# Substitutions in an antibody Fv against an AsnC/Lrp ligand binding domain

An arginine on a β-strand marks this site, which also offers a cluster of acidic residues, a small hydrophobic patch and loops with accessible backbone. The target is the transcription regulator AsnC/Lrp ligand binding domain-containing protein from candidate division MSBL1.

Target sequence: MSKFKFHLQLIGNGVEKMVEAIVLITTAVGMEEEVFDEVRKKPEVQKAVLITGQHDIMAIARADDIEEISKVLMTEVRNIDGVKSTSTSIVLR

Starting Fv: VH: EVQLVQSGAEVKKPGASVKVSCKASGYTFTKYKMHWVRQAPGQGLEWIGGIRPYNGKTIYRRKFQGRVTMTADTSTSTVYMELSSLRSEDTAVYYCAREFNGRFDYWGQGTLVTVSS VL: DVQVTQSPSSLSASVGDRVTITCRSSQSLLSELGINFLSWYLHKPGKAPQLLIYEASNRASGVPDRFSGSGSGTDFTLTISSLQPEDFATYYCMQMQYYPITFGQGTKVEIK

All structures and outcomes here are computed predictions, and none has been checked by experiment. Numbering runs sequentially along each chain instead of following an antibody scheme.

At the start, that arginine, target R62, lies against light F37 and hydrogen-bonds to the backbone of light M96. Heavy K33, R52 and K57 form salt bridges with the acidic cluster of target D64, D65, E67 and E68. Light L33 covers target I22, I60 and V91.

## Heavy K31->N and light Y98->E

What follows from an amide in CDR-H1 and an acid in CDR-L3? Predicted affinity stays about the same, and the starting design is kept. Heavy N31 gives up a salt bridge to target E76 but also removes a positive charge near target K42, changes that may offset each other. Light E98 loses the tyrosine's packing against target K17 and sits near the similarly charged target E16.

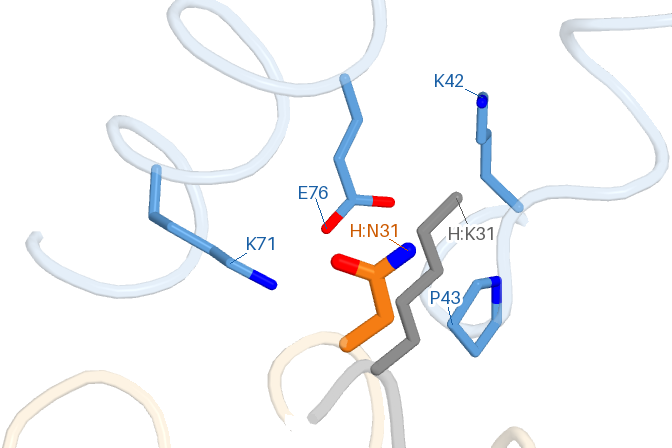
Heavy K31->N with target K42, P43, K71 and E76, showing the old side chain in gray, the new one in orange and target residues in blue. Here and below, any dashes link polar atoms that lie close in one sampled model; the description keeps to bonds found in a majority of the models.

## Heavy Y54->T, heavy N101->D and light Y99->F

How does the design fare with three loops altered at once? It comes out far behind in the prediction. No reliable binding arrangement emerges, so the new contacts are unknown. Previously, heavy Y54 lay against target K71, heavy N101 bonded to the backbone of target P43 and V45, and light Y99 bonded to target D64. Losing hydrogen-bond donors may matter, but no single substitution can be blamed.

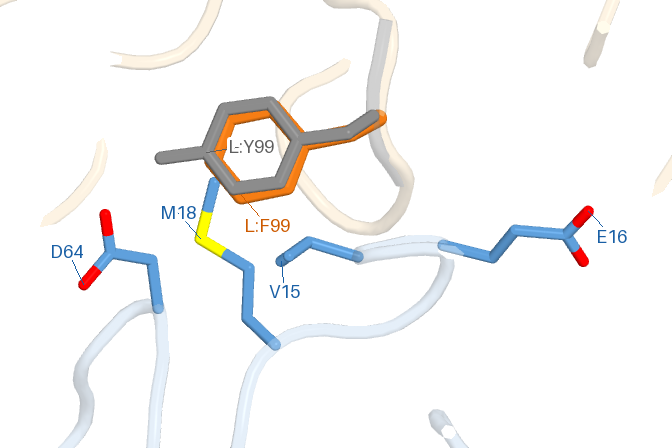
Light Y99->F beside target V15, E16, M18 and D64.

## Heavy N101->M and light S31->K

What do longer side chains in CDR-H3 and CDR-L1 do? Predicted affinity decreases. Heavy M101 trades hydrogen bonds to the target backbone for packing along target E44, V45 and Q46. Light K31 pairs with target E16 and drops serine's hydrogen bond to target E20. The binder shifts, and light E32 and L33 lose their backbone bonds to E20 too, suggesting an unseated loop.

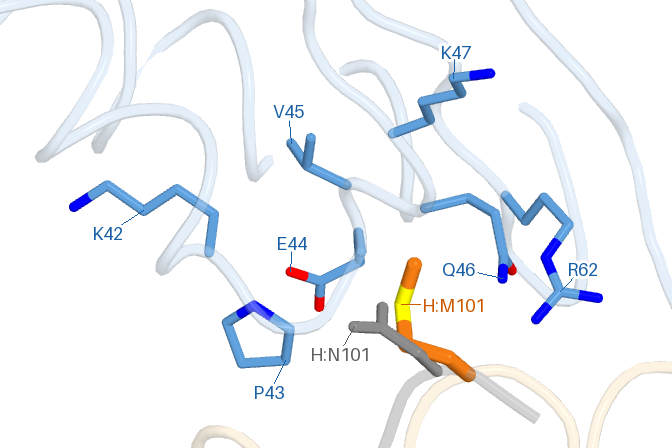
Heavy N101->M with target K42 through K47 and R62.

## Light S31->D and light Q97->G

Where do aspartate in CDR-L1 and glycine in CDR-L3 leave the design? Predicted affinity decreases sharply, and the complex cannot be modelled with confidence. Aspartate might repel target E20, the serine's former partner. Glycine might loosen the loop where light Q97 met target K17 and M18.

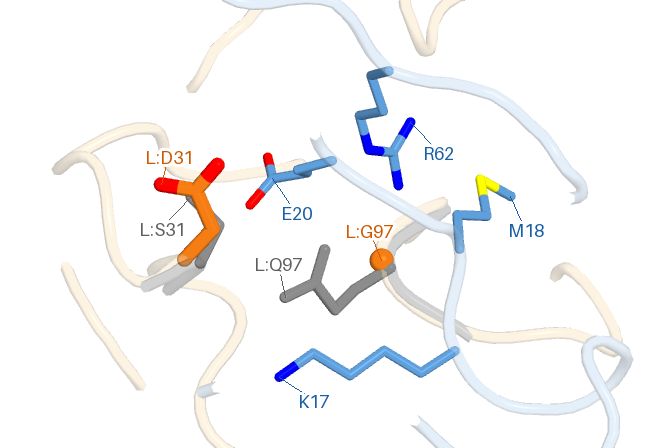
Light Q97->G and S31->D near target K17, M18, E20 and R62.

## Heavy K33->I and light Q97->N

What happens with a hydrophobic residue in CDR-H1 and a shorter amide in CDR-L3? This pair falls behind in the prediction. Heavy I33 cannot replace lysine's salt bridges to target D64 and E68. Light N97 only grazes the target, losing the packing against target K17 and the backbone bond to M18. Either loss could contribute.

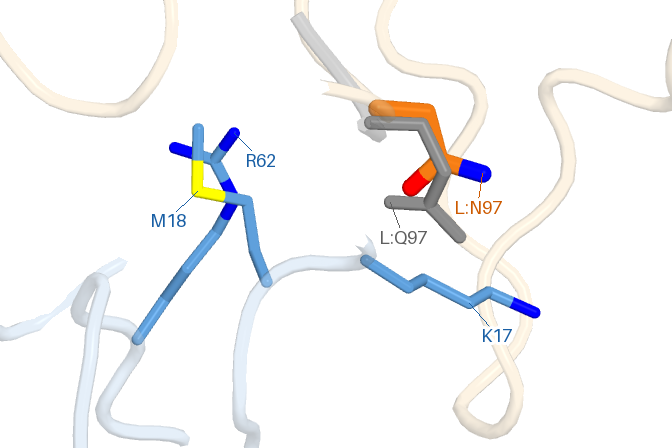
Light Q97->N with target K17, M18 and R62.

## Heavy Y32->V, K57->Y and N101->L

What is the effect of a substitution in each heavy CDR? The prediction is roughly level, so the starting design stays. Heavy V32 loses contact with target P43, and heavy Y57 gives up salt bridges to target D65 and E67. Heavy L101 replaces hydrogen bonds with packing along target P43 through Q46, which may compensate.

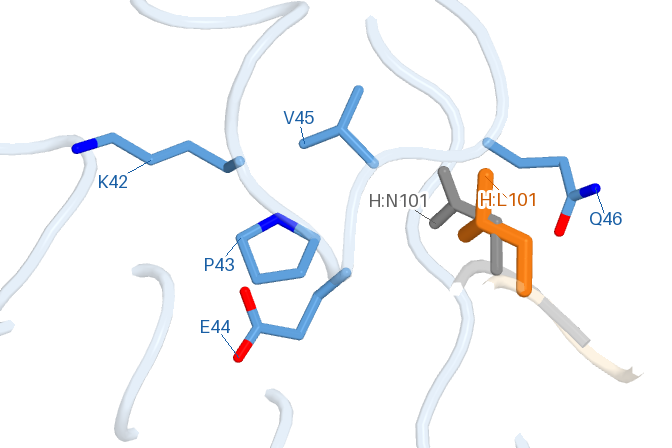
Heavy N101->L alongside target K42 through Q46.

## Heavy K31->L and light M96->R

What comes of removing a positive charge from CDR-H1 and adding one to CDR-L3? Predicted affinity increases, and both substitutions are carried forward. Heavy L31 rests against target P43 and E76, giving up a salt bridge but ending the like-charge encounter with target K42. Light R96 exchanges a backbone bond to target R62 for packing against M18 and a salt bridge to D64. Both changes look chemically suitable, and their contributions cannot be separated.

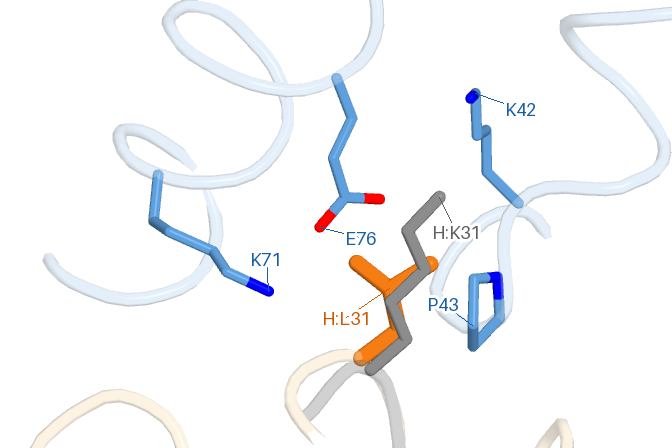
Heavy K31->L among target K42, P43, K71 and E76.

## Heavy I59->P and light S31->V

How do proline in CDR-H2 and valine in CDR-L1 compare with the best design so far? They come out behind in the prediction. Light V31 touches target E20 but has no hydroxyl to bond with it, and light L33 loses its backbone bond there. Neither residue at heavy 59 keeps contact with the target, so any effect of proline is probably indirect.

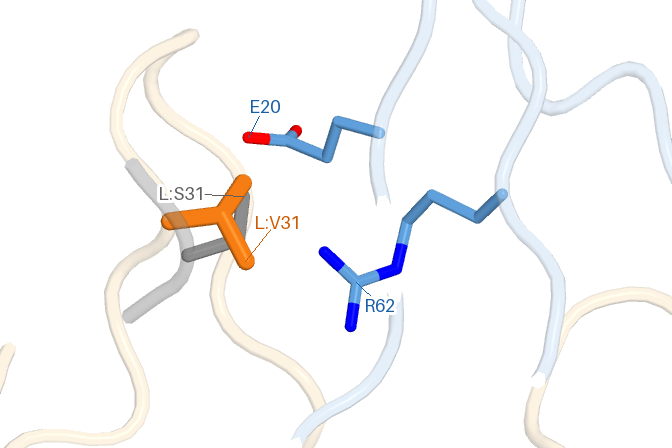
Light S31->V with target E20 and R62.

## Heavy L31->H and N101->V

Do histidine in CDR-H1 and valine in CDR-H3 make a difference? Predicted affinity is essentially unchanged, and neither is kept. Heavy H31 meets target P43 and E76 as leucine does. Heavy V101 lacks asparagine's side-chain hydrogen bonds, but packing along target P43 through Q46 and a bond between its backbone and that of P43 may stand in for them.

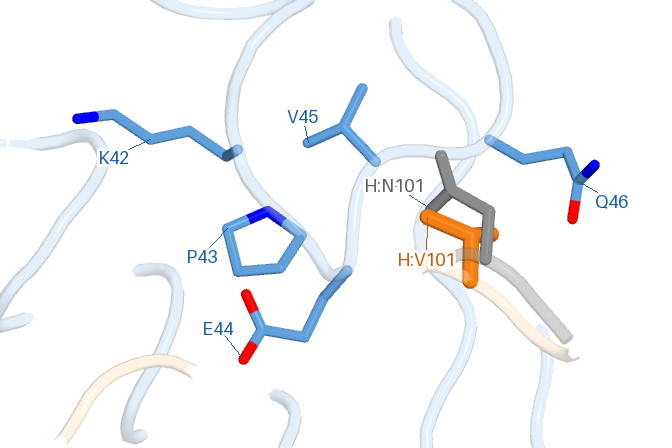
Heavy N101->V next to target K42 through Q46.

## Heavy K33->R, heavy Y54->W and light Q97->E

What results from two bulkier heavy-chain residues and an acid in CDR-L3? Predicted affinity decreases. Heavy R33 retains the salt bridges to target D64 and E68, and heavy W54 still lies against target K71. Light E97 even adds salt bridges to target K17 and R62. The contacts do not explain the decline.

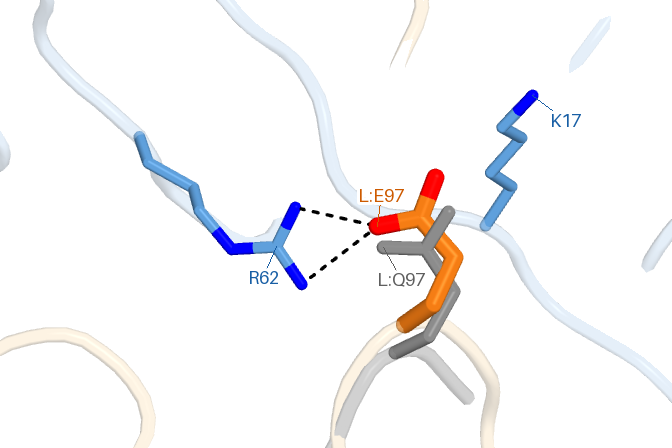
Light Q97->E with target K17 and R62.

## Light E32->L and R96->Y

How does the design respond when two light-chain charges are removed? It ends up behind in the prediction. Light L32 keeps contact with target V91 but loses the salt bridge to K17, the backbone bond to E20 and the packing against R93. Light Y96 leaves target M18 and D64 for target R62, which also pairs with heavy E99. The CDR-L1 losses are a plausible cause, though they are not tested alone.

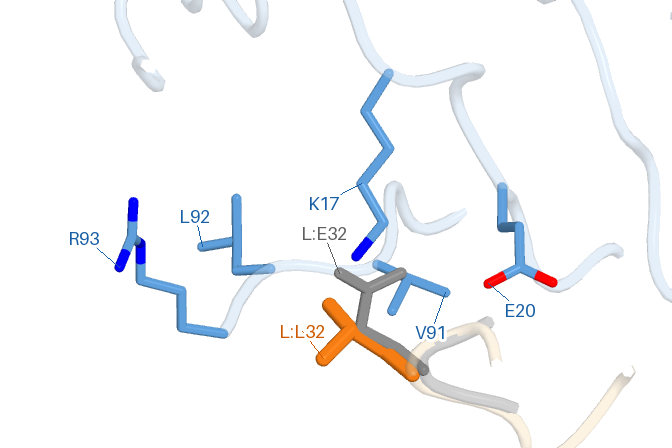
Light E32->L near target K17, E20, V91, L92 and R93.

## Heavy R52->P and light R96->K

What if arginines in CDR-H2 and CDR-L3 become proline and lysine? The result is a decrease in predicted affinity. Light K96 preserves the salt bridge to target D64, though it no longer covers target M18. Heavy P52 loses salt bridges to target D64 and D65 along with packing against E68. That lost charge pairing, or proline's constraint on the backbone, may be responsible.

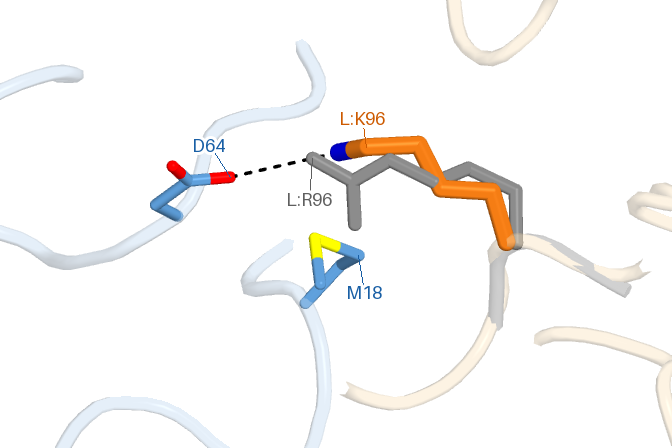
Light R96->K beside target M18 and D64.

## Heavy K33->R, heavy N101->V and light Y98->F

How do two conservative substitutions fare alongside valine in CDR-H3? The combination comes out behind in the prediction. Heavy R33 still pairs with target D64 and E68, and light F98 still meets target K17. Heavy V101 sits much as it does in the earlier, level trial. Heavy R33 has now appeared in two trailing designs, but the contacts offer no clear cause.

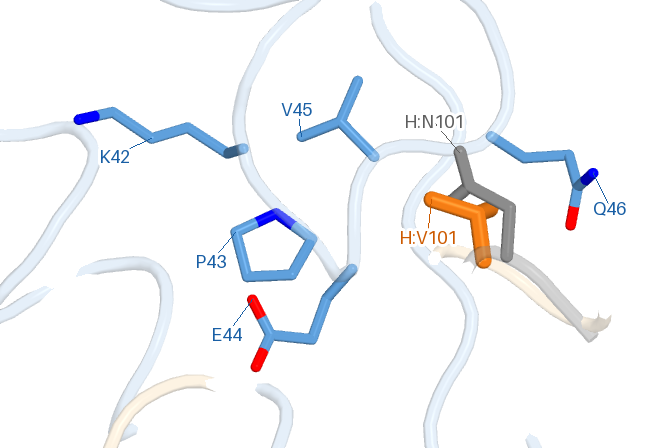
Heavy N101->V with target K42, P43, E44, V45 and Q46.

## Heavy R103->G and light Q97->L

What do glycine in CDR-H3 and leucine in CDR-L3 bring? The pair comes out ahead in the prediction and joins the best design so far. Light L97 gives up a hydrogen bond to target R62 but keeps the backbone bond to M18 and the packing against K17, whose hydrocarbon stem may suit leucine. Heavy G103 removes only a glancing contact with target Q46, while heavy N101 now bonds to target R62 in place of P43. Which substitution drives the gain is unclear.

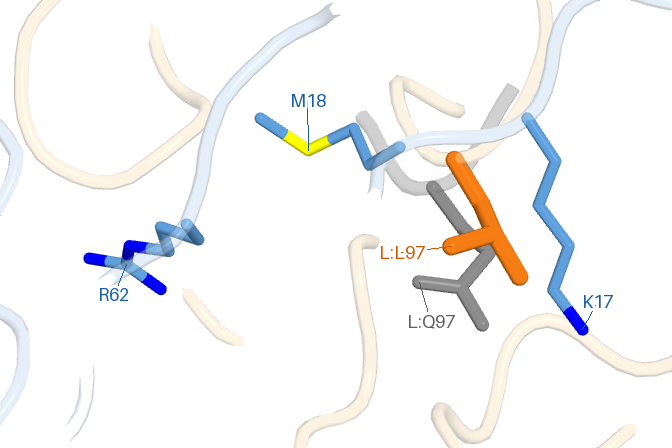
Light Q97->L among target K17, M18 and R62.

## Light R96->Y and L97->Q

What happens when CDR-L3 takes a tyrosine and regains its glutamine? Predicted affinity decreases. Light Q97 keeps leucine's contacts with target K17 and M18. Light Y96 again engages target R62 at the expense of the D64 salt bridge, and heavy K57 loses its bridge to target E67. These losses may outweigh a new bridge between heavy E99 and target R62.

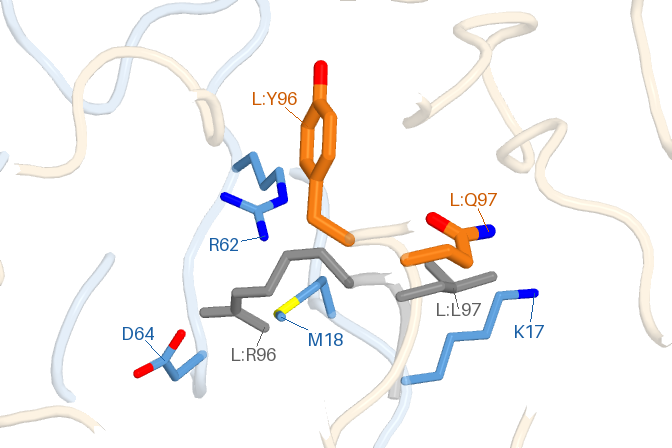
Light L97->Q and R96->Y with target K17, M18, R62 and D64.

## Heavy N101->Q, heavy G102->S and light R96->Y

How does that tyrosine fare with glutamine and serine in CDR-H3? The design lands behind in the prediction. Heavy Q101 leaves target R62 and reaches the backbone of target R40, K42 and V45. Light Y96 gives up the bridge to target D64, and heavy S102 just brushes target Q46. The binder shifts, perhaps because this loop position prefers glycine.

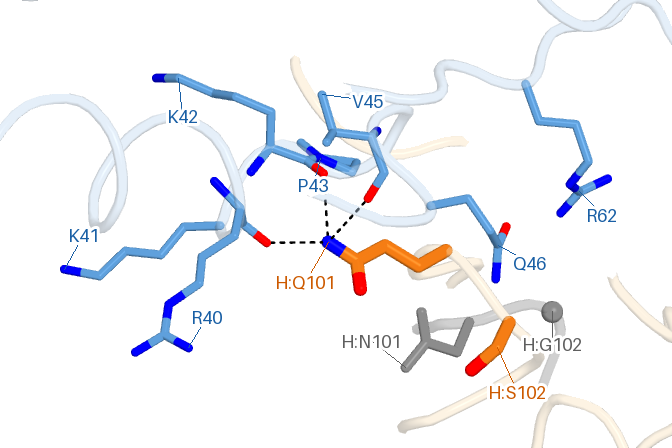
Heavy N101->Q and G102->S near target R40 through P43, V45, Q46 and R62.

## Heavy N101->Q, heavy G103->R and light R96->Y

How does the tyrosine fare with glutamine and arginine in CDR-H3? Predicted affinity increases, and all three substitutions are kept. Where heavy N101 bonded to target R62, the longer Q101 bonds to the backbone of target R40, K42, P43 and V45. Light Y96 trades its contacts with target M18 and D64 for a backbone bond to target R62, which also pairs with heavy E99. Heavy F100 gains packing against target K41.

Heavy R103 makes no lasting target contact. This design differs from the previous trial only at heavy 102 and 103, so keeping glycine, restoring arginine or both may help shape the loop.

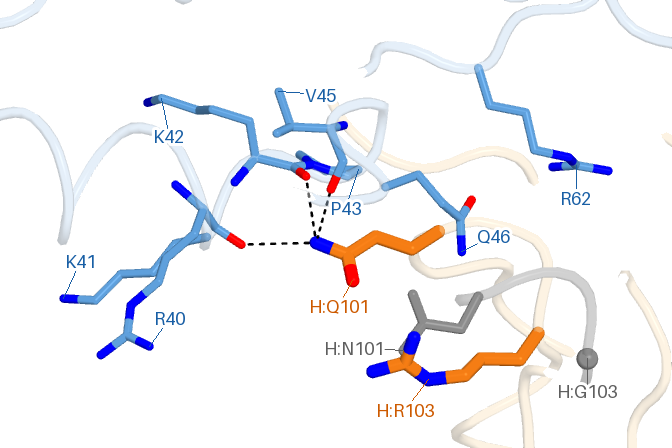
Heavy N101->Q and G103->R near target R40 through P43, V45, Q46 and R62.

## Heavy K31->L and N101->Q with light M96->Y and Q97->L

The overall best design carries these four substitutions. It comes out far ahead of the start in the prediction, with a confidently modelled interface.

Its sequence: VH: EVQLVQSGAEVKKPGASVKVSCKASGYTFTLYKMHWVRQAPGQGLEWIGGIRPYNGKTIYRRKFQGRVTMTADTSTSTVYMELSSLRSEDTAVYYCAREFQGRFDYWGQGTLVTVSS VL: DVQVTQSPSSLSASVGDRVTITCRSSQSLLSELGINFLSWYLHKPGKAPQLLIYEASNRASGVPDRFSGSGSGTDFTLTISSLQPEDFATYYCMQYLYYPITFGQGTKVEIK

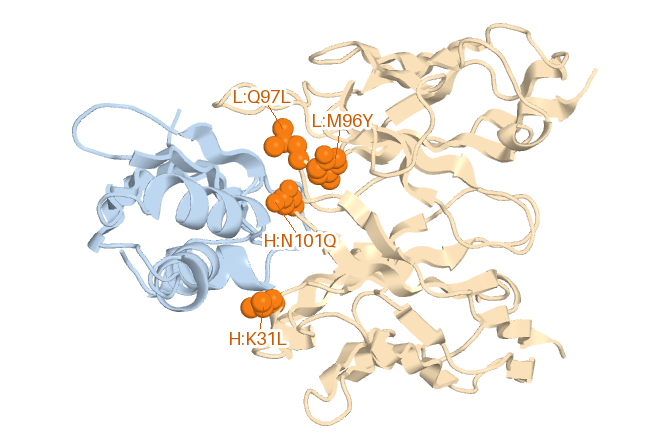
The whole complex, with the target in pale blue, the binder in pale orange and side chains that differ from the start as orange spheres.

The predictions favor positive side chains facing the target's acidic cluster, particularly heavy K33 and R52. Heavy K57 appears more replaceable. In CDR-L1, they favor light S31 as a small hydrogen-bond donor to target E20, acidic light E32 opposite target K17, and hydrophobic light L33 over target I22, I60 and V91.

Target backbone is another major partner. Light L97 and Y99 bond to it at target M18 and E16, and heavy Q101 offers a long amide to the stretch from target R40 to V45, although hydrophobic residues at heavy 101 can be tolerated. Heavy 31 accepts leucine or histidine. Target R62 is held by heavy E99, light F37 and the backbone of light Y96, but that tyrosine comes out ahead in the prediction only alongside heavy Q101, G102 and R103.

The predictions argue against replacing light S31, removing the charges at heavy 33, heavy 52 or light 32, and shortening light 97 to glycine or asparagine. Each of these warnings rests on substitutions made in combination. Added salt bridges do not guarantee higher predicted affinity, so each side chain is best judged together with the loops around it.